# Substitutions in a minibinder against a MarR-type helix-turn-helix protein

The starting design is a 65-residue minibinder that lays two helices against its target, an HTH marR-type domain-containing protein from Hyphomicrobiales.

Target sequence: MIELLFFAYRDFVADPDRILAEYGFGRAHHRVLHFVDRHPGLTIAELLDILRITKQSLNRVLKELIEQGYIAQRTGTSDRRHRLLTCTPKGRQLAQRLAGVQGRRVRRALAEMGPSLREPASRFLLAMIEPEERAAVSRLIAGGEPTAEIPAGNGACP

Starting design: KKLTKEEKEAIDDAQFLAEIGYDIGFRRYKEAVRRGDPKGIIESIDMIIDYYYNYYLVKYEILNN

Folding the sequences together gives this model.
């Protein structure tokens, strides 16, 4: 099981790594893009907690993403005292391309397992999360923006 | 005024973004000067002003409410 997690993770991140390389981006850029795109109401403090990184680490990644036009700042909708992050149209396009390649791998794996194993597979992943974090993670996932359905096998890589 | 945790975080987050805006804007300013681009000079200064203005608006609203 331990080694299966290693090999599954290796291949899961290899797909978006190929796309990210075209932009000179790494996994840190991908993670920031993903959560900003899917959770537009997150504060910077909340983003740091999800990613388990320092403000210094986020600073370097955000400078690149803001400067190259993938992320912008905005005023919070429900609380104008917050400055929040948003994906630009360019940033959303890249974030959705990256989510698309990962979603295709997940859908293929679930299809190979059969429909009766989808729910047990989700339970397994949830059980791997720290017990005290599970409720917060579940709320975060449920509150995220729905992704558009990803076209199968369209070859999103240039 | 004694600030809540959330108010401190909001100020810190806005300051963090202002510093990012300064770093980007100053780099763009130097490049615009080097290439002789007056529009680029103005745009880079406007970026720095915008990010710091947003920070001071957040800070002012929190400290005075």
């Amino acid at each position: 099981m331990i080694e299966l997690l290693f090999f599954a993770y290796r291949d899961f991140v290899a797909d978006p790594d190929r796309i990210l390389a075209e932009y000179g981006f790494g996994r840190a850029h991908h993670r920031v893009l993903h959560f900003v795109d899917r959770h537009p109401g997150l504060t910077i403090a909340e983003l740091l907690d999800i990613l388990r990184i320092t403000k210094q680490s986020l600073n370097r990644v955000l400078k690149e993403l803001i400067e190259q036009g993938y992320i912008a700042q905005r005023t919070g909708t429900s609380d104008r005292r917050h400055r929040l992050l948003t994906c630009t149209p360019k940033g959303r396009q890249l974030a959705q391309r990256l989510a698309g390649v990962q979603g295709r791998r997940v859908r293929r794996a679930l299809a190979e397992m059969g429909p009766s194993l989808r729910e047990p597979a989700s339970r397994f992943l949830l059980a791997m999360i720290e017990p005290e974090e599970r409720a917060a993670v579940s709320r975060l996932i449920a509150g995220g923006e729905p992704t558009a359905e990803i076209p199968a096998g369209n070859g999103a890589c240039p | 005024k004694k600030l809540t945790k959330e108010e401190k975080e909001a100020i810190d987050d806005a300051q963090f973004l202002a510093e990012i805006g300064y770093d980007i804007g100053f780099r763009r300013y130097k490049e615009a000067v080097r290439r002789g681009d007056p529009k680029g000079i103005i745009e880079s200064i406007d970026m720095i002003i915008d990010y710091y203005y947003n920070y001071y608006l957040v800070k002012y609203e929190i400290l005075n409410n």

The binder's first helix runs along the target's helical face, from Ile44 to Glu67, while its second meets target Gln73, Arg81 and Arg83. All structures and binding effects here are computed, not measured. Each design is compared with the template, the best design so far, and every substitution is in the binder.

## Ile20 to Ala, Ile24 to Asn

Ile20 rests against target Asn59, Leu62 and Lys63, and Ile24 against Lys63, Ile66 and Glu67. The predicted interface after these substitutions is far less stable. No reliable pose emerges, perhaps because both replacements strip nonpolar bulk from the first helix.

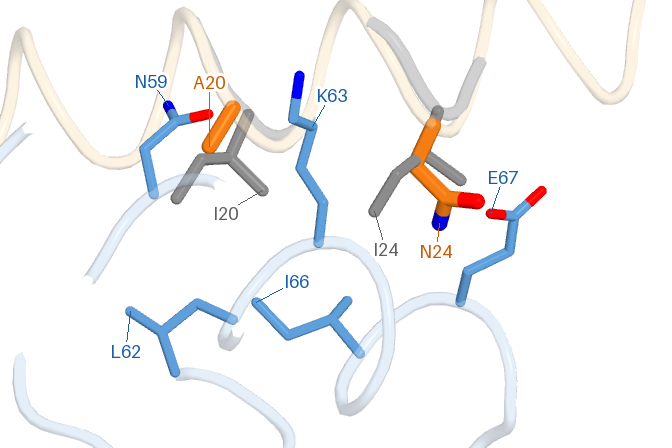
Ile20 to Ala and Ile24 to Asn, overlaid on the template's pose near target Leu62, Lys63 and Ile66, with old side chains gray, new ones orange and target residues blue. Each close-up shows one of several predicted models, with close polar atoms joined by dashes; the discussion ignores those that don't recur across predictions.

## Leu17 to Asp, Tyr51 to Gln

Leu17 contacts target Ile44 and Arg83, while Tyr51 meets Gln73. The pair likely makes a much looser binder. Its placement is uncertain, and burying a carboxylate beside target Ile44 may be costly.

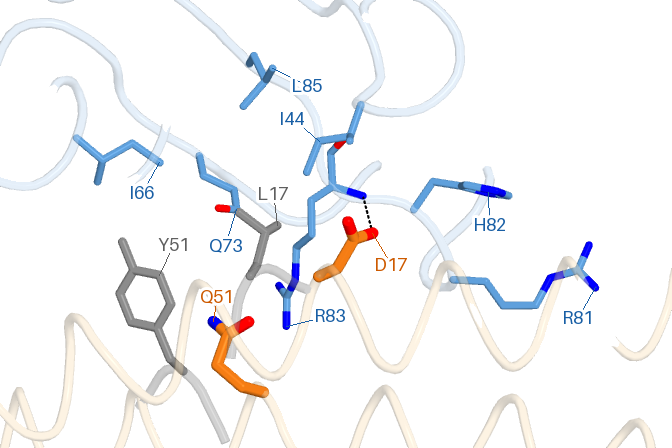
Leu17 to Asp and Tyr51 to Gln near target Ile44, Gln73 and Arg83.

## Ala10 to Glu, Asn54 to Thr

Ala10 touches target His82, and Asn54 touches Arg83. These substitutions leave predicted binding about where it was, and the template stays. Glu10 pairs with target Arg81 and hydrogen-bonds to His82, while Thr54 bonds to Gln73. Binder Glu7 loses its salt bridge to Arg81, so gains and losses may cancel.

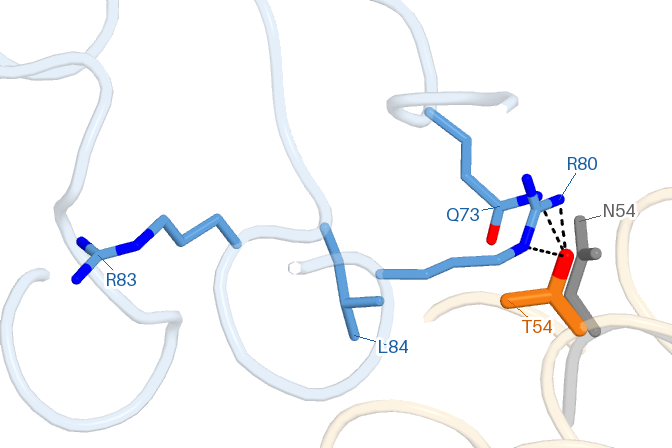
Asn54 to Thr near target Gln73 and Arg83.

## Asp12 to Gln, Phe16 to His

Asp12 grazes target Lys55, while Phe16 nestles among Ile44, Lys55, Leu58, Asn59 and Leu62. The modelled interface becomes much less stable. No dependable pose is found; histidine may be too polar for this largely hydrophobic patch.

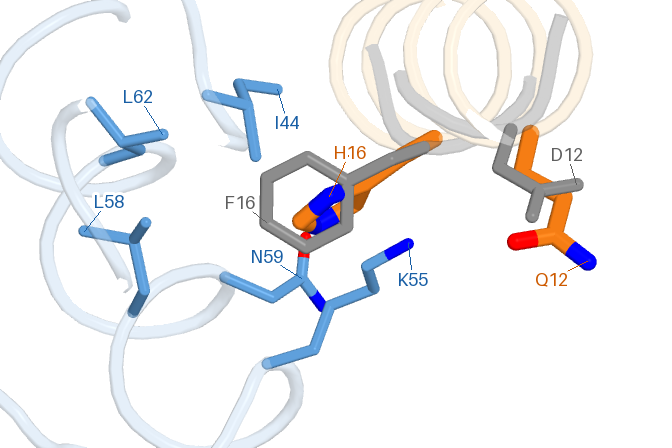
Phe16 to His and Asp12 to Gln near target Ile44, Lys55 and Leu58.

## Asp12 to Ser, Asp23 to Arg

Asp12 lies at the edge of target Lys55, and Asp23 forms a salt bridge with Lys63. The result is likely a looser binder. Ser12 hydrogen-bonds to Lys55, but Arg23 only leans on Lys63, plausibly trading attraction for repulsion.

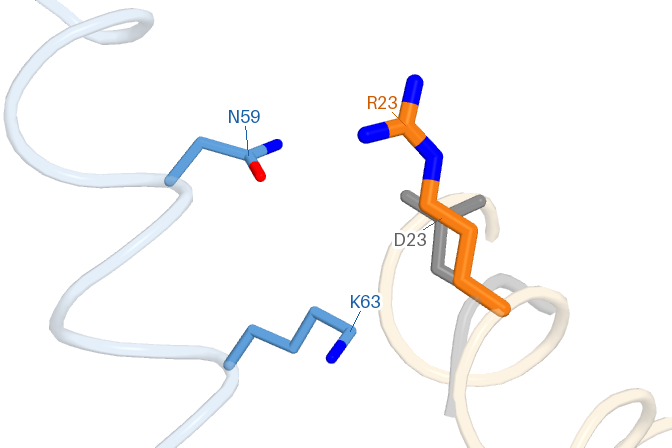
Asp23 to Arg near target Asn59 and Lys63.

## Asp13 to Leu, Arg27 to Ser

Asp13 touches target Ile44 and pairs with Lys55, while Arg27 pairs with Glu67. Predicted binding shifts sharply for the worse. Leu13 keeps the Ile44 contact, but Ser27 has no lasting partner. Losing both salt bridges probably outweighs a new one between binder Asp12 and target Lys55.

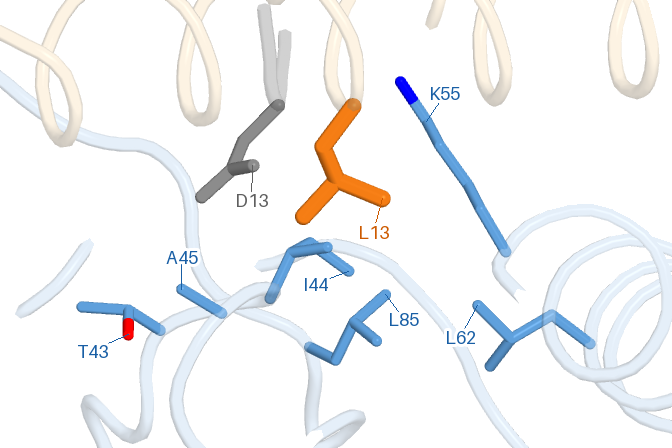
Asp13 to Leu near target Ile44, Ala45 and Lys55.

## Ala14 to Gly, Ile20 to Val

Ala14 brushes target Arg83, and Ile20 spans Asn59, Leu62 and Lys63. The computed interface is far less stable. The shorter Val20 no longer reaches Leu62, and glycine may also weaken the helix.

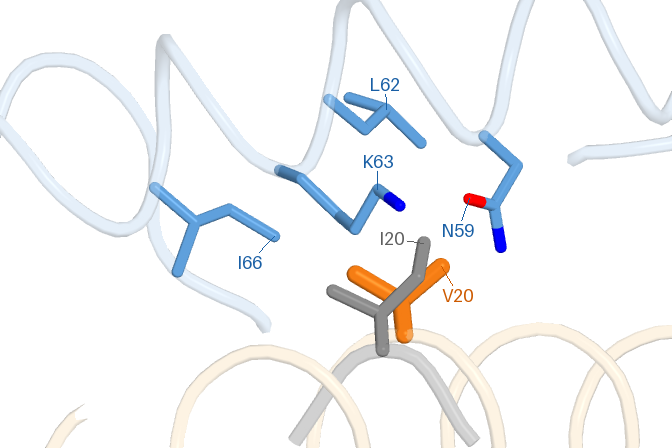
Ile20 to Val near target Asn59, Leu62 and Lys63.

## Ile20 to Met, Asp46 to Glu

Ile20 sits on target Asn59, Leu62 and Lys63, whereas Asp46 has no steady partner. This design is expected to bind more loosely. Met20 keeps those neighbors and Glu46 gains none, but binder Phe16 loses target Leu62. Methionine may fit here less snugly than branched isoleucine.

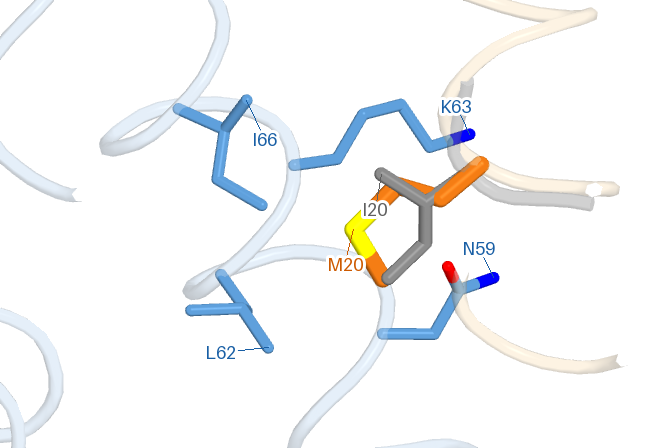
Ile20 to Met near target Asn59, Leu62 and Lys63.

## Asp12 to Tyr, Phe16 to Tyr

Asp12 skims target Lys55, and Phe16 reaches Leu58 and Leu62 among its neighbors. The substitutions shift predicted binding very unfavorably. Tyr12 still only skims Lys55. Tyr16 hydrogen-bonds to the backbone of target Lys55 and Asn59 but loses both leucines, suggesting that its hydroxyl displaces the ring.

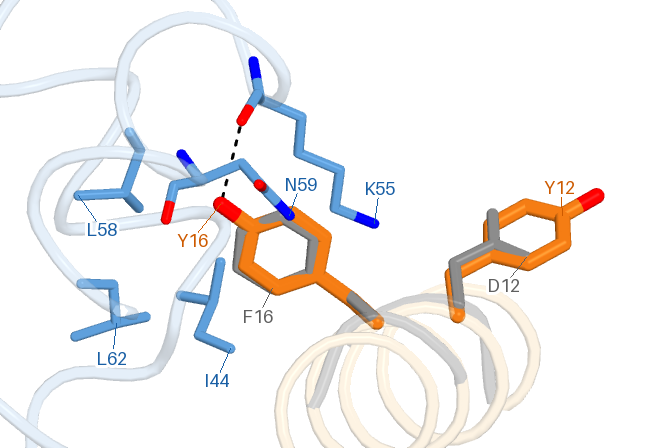
Phe16 to Tyr and Asp12 to Tyr near target Lys55, Leu58 and Asn59.

## Phe16 to Met, Glu61 to Asp

Phe16 occupies the patch between target Ile44 and Leu62, and Glu61 lies against Arg81. The predicted interface is more stable, and this design becomes the template. Met16 touches only Ile44 and Asn59, while Asp61 forms a salt bridge with Arg81. That bridge or methionine's flexibility may help, but their effects cannot be separated.

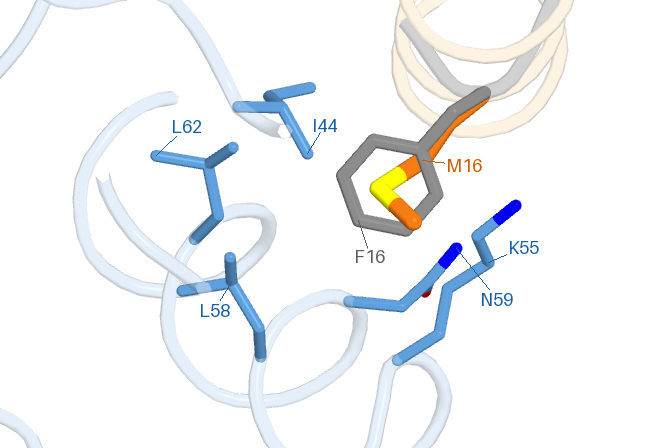
Phe16 to Met near target Ile44, Asn59 and Leu62.

## Met16 to Trp, Ile24 to Met

Met16 contacts target Ile44 and Asn59; Ile24 contacts Lys63, Ile66 and Glu67. The pair likely loosens binding greatly. Trp16 adds Lys55, Leu58 and Leu62, and Met24 keeps its neighbors. However, binder Leu17 loses target Ile44 and binder Arg28 loses its bond to the Glu67 backbone, so the bulky ring may dislodge the helix.

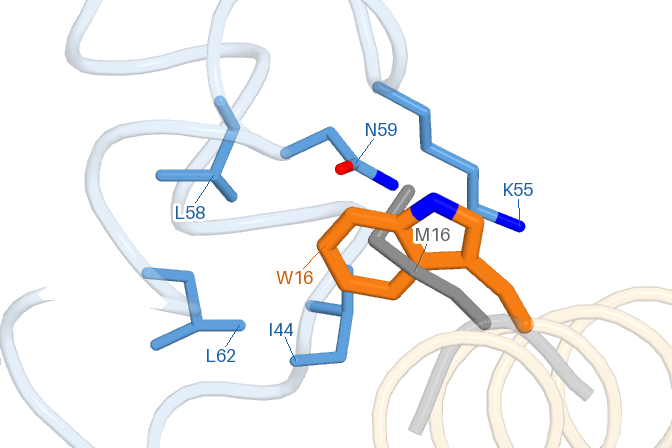
Met16 to Trp near target Ile44, Leu58 and Leu62.

## Met16 to Ser, Ile62 to Tyr

Met16 lies between target Ile44 and Asn59, and binder Ile62 rests on target Arg81. Modelled binding moves strongly in the unfavorable direction. Ser16 hydrogen-bonds to Asn59 and Tyr62 to Arg81, which apparently cannot make up for losses that include the packing of position 16 against Ile44.

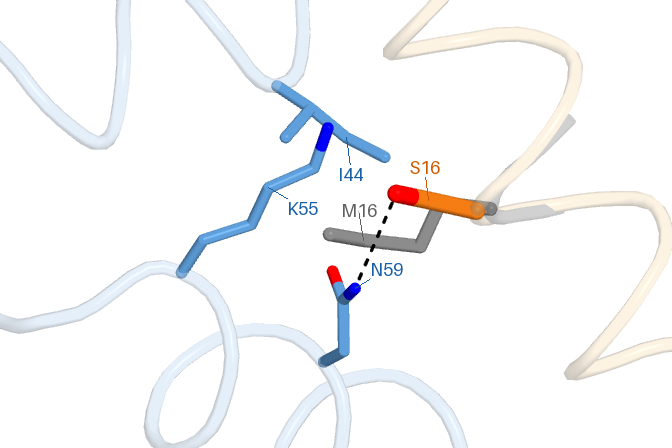
Met16 to Ser near target Ile44, Lys55 and Asn59.

## Glu7 to Asp, Ile20 to Asn

Glu7 pairs with target Arg81, and Ile20 now touches Leu62 and Lys63. The interface is predicted to be much less stable. Asp7 loses the salt bridge, and Asn20 bonds to target Asn59 but leaves Leu62, probably a poor exchange for hydrophobic contact.

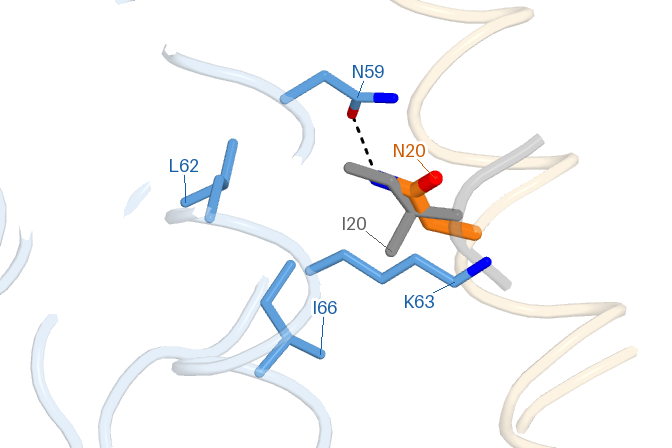
Ile20 to Asn near target Asn59, Leu62 and Lys63.

## Leu17 to Phe, Ile20 to Met

Leu17 meets target Ile44, Gln73 and Arg83, while Ile20 meets Leu62 and Lys63. A far looser binder is the likely result. Phe17 adds Leu62 and Met20 adds Asn59, but binder Glu7 and Glu9 lose target Arg81 and Ala45, respectively. Crowding may shift the start of the helix.

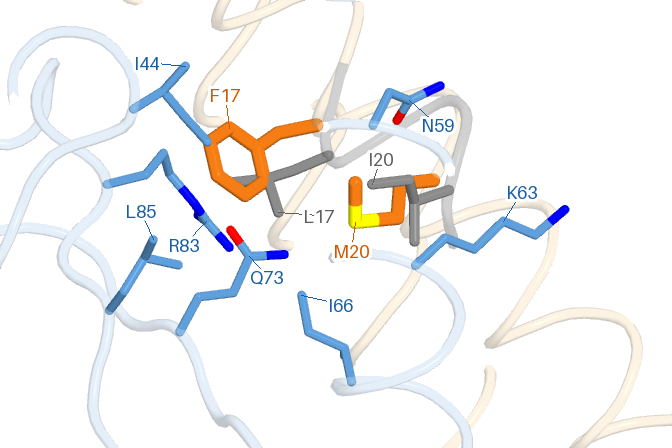
Leu17 to Phe and Ile20 to Met near target Ile44, Lys63 and Gln73.

## Ile24 to His, Tyr51 to Thr

Ile24 covers target Ile66 and its neighbors, and Tyr51 leans on Gln73. Together the substitutions set predicted binding back greatly. The pose is unresolved; histidine may suit Ile66 poorly, and threonine offers less surface than tyrosine.

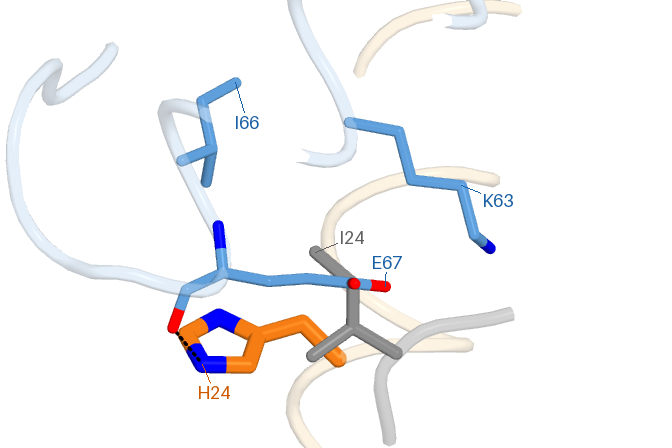
Ile24 to His near target Lys63, Ile66 and Glu67.

## Ile24 to Leu, Ile62 to Trp

Ile24 touches target Lys63, Ile66 and Glu67, and binder Ile62 touches target Arg81. The computed interface is far less stable. Without a trustworthy pose, contacts cannot show whether leucine's different branching or tryptophan's bulk is responsible.

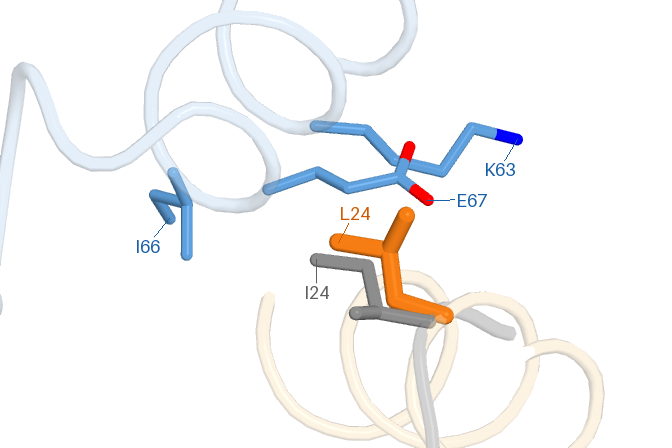
Ile24 to Leu, overlaid on the template's pose near target Lys63, Ile66 and Glu67.

## Glu7 to Gln, Asp13 to Glu

Glu7 pairs with target Arg81, while Asp13 touches Ile44 and hydrogen-bonds to the Ala45 backbone. This design likely binds much more loosely. Gln7 has no stable partner, and Glu13 keeps both interactions. Binder Glu9 loses target Ala45, hinting that the longer Glu13 nudges the helix, though contacts explain the drop only partly.

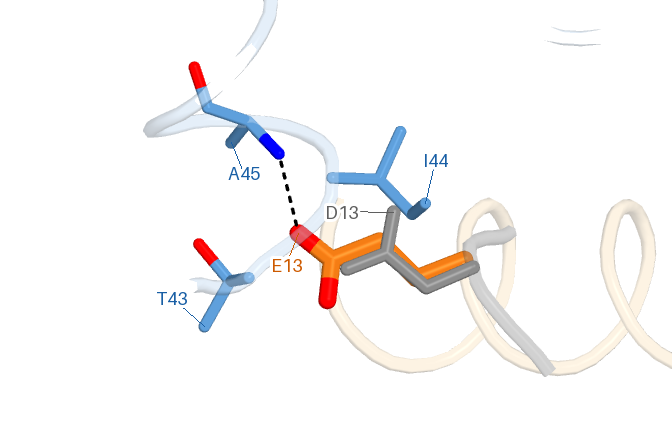
Asp13 to Glu near target Thr43, Ile44 and Ala45.

## Ile20 to Tyr, Ile24 to Glu

The two isoleucines together cover target Leu62, Lys63, Ile66 and Glu67. Their replacement shifts expected binding very unfavorably. No credible pose results; Tyr20 may be too large, and Glu24 would bring negative charge near target Glu67.

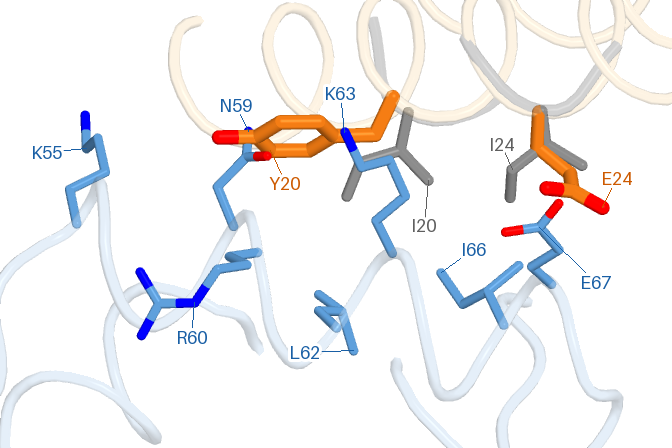
Ile20 to Tyr and Ile24 to Glu, overlaid on the template's pose near target Leu62, Ile66 and Glu67.

## Glu9 to Asp, Ala10 to Met

Glu9 touches target Ala45, and Ala10 only grazes Arg81 and His82. The predicted interface is more stable, and this design becomes the template. Asp9 keeps Ala45, while Met10 settles against Arg81 and His82. Filling this space plausibly helps, despite loss of the binder's Glu7 salt bridge, though neither substitution is tested alone.

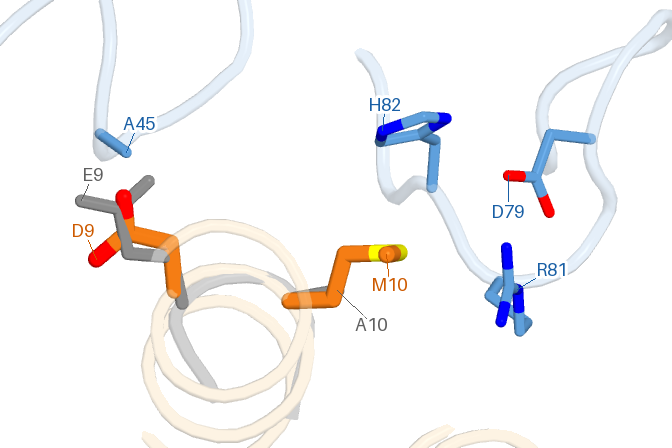
Ala10 to Met and Glu9 to Asp near target Ala45, Arg81 and His82.

## The resulting design

The best design carries Glu9 to Asp, Ala10 to Met, Phe16 to Met and Glu61 to Asp. It is predicted to bind better than the starting design, with a confidently modelled interface.

Final sequence: KKLTKEEKDMIDDAQMLAEIGYDIGFRRYKEAVRRGDPKGIIESIDMIIDYYYNYYLVKYDILNN

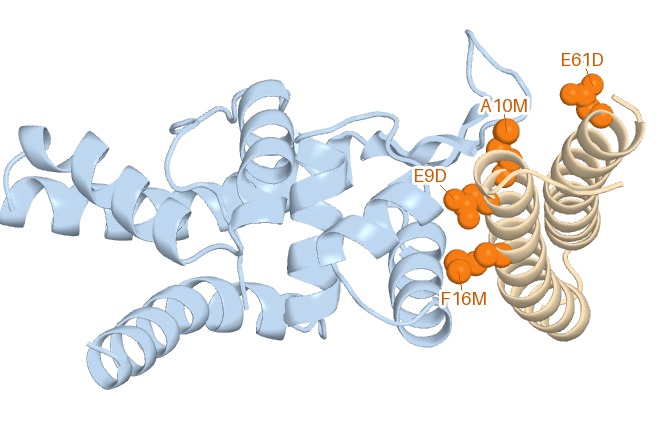
The whole final complex, with the target pale blue, the binder pale orange and side chains that differ from the start as orange spheres.

## What the target wants from a binder

The predictions favor a nonpolar stripe of moderate size along the first helix, with Met16, Leu17, Ile20 and Ile24 facing target Ile44, Leu62, Lys63 and Ile66. Every design that replaces either isoleucine fares worse, even with a similar residue, although substitutions always come in pairs and individual effects remain inferences.

Around this stripe, they favor complementary charges: binder Asp12, Asp23 and Asp61 opposite target Lys55, Lys63 and Arg81, and binder Arg27 opposite target Glu67. Binder Asp13 suits the target's Ala45 backbone, Met10 lies against Arg81 and His82, and Tyr51 covers Gln73.

The predictions disfavor polar or undersized residues in the stripe, rings larger than those already there, and a positive charge facing target Lys63. Extra contacts or hydrogen bonds do not in themselves improve predicted binding, particularly when they come at the cost of hydrophobic packing.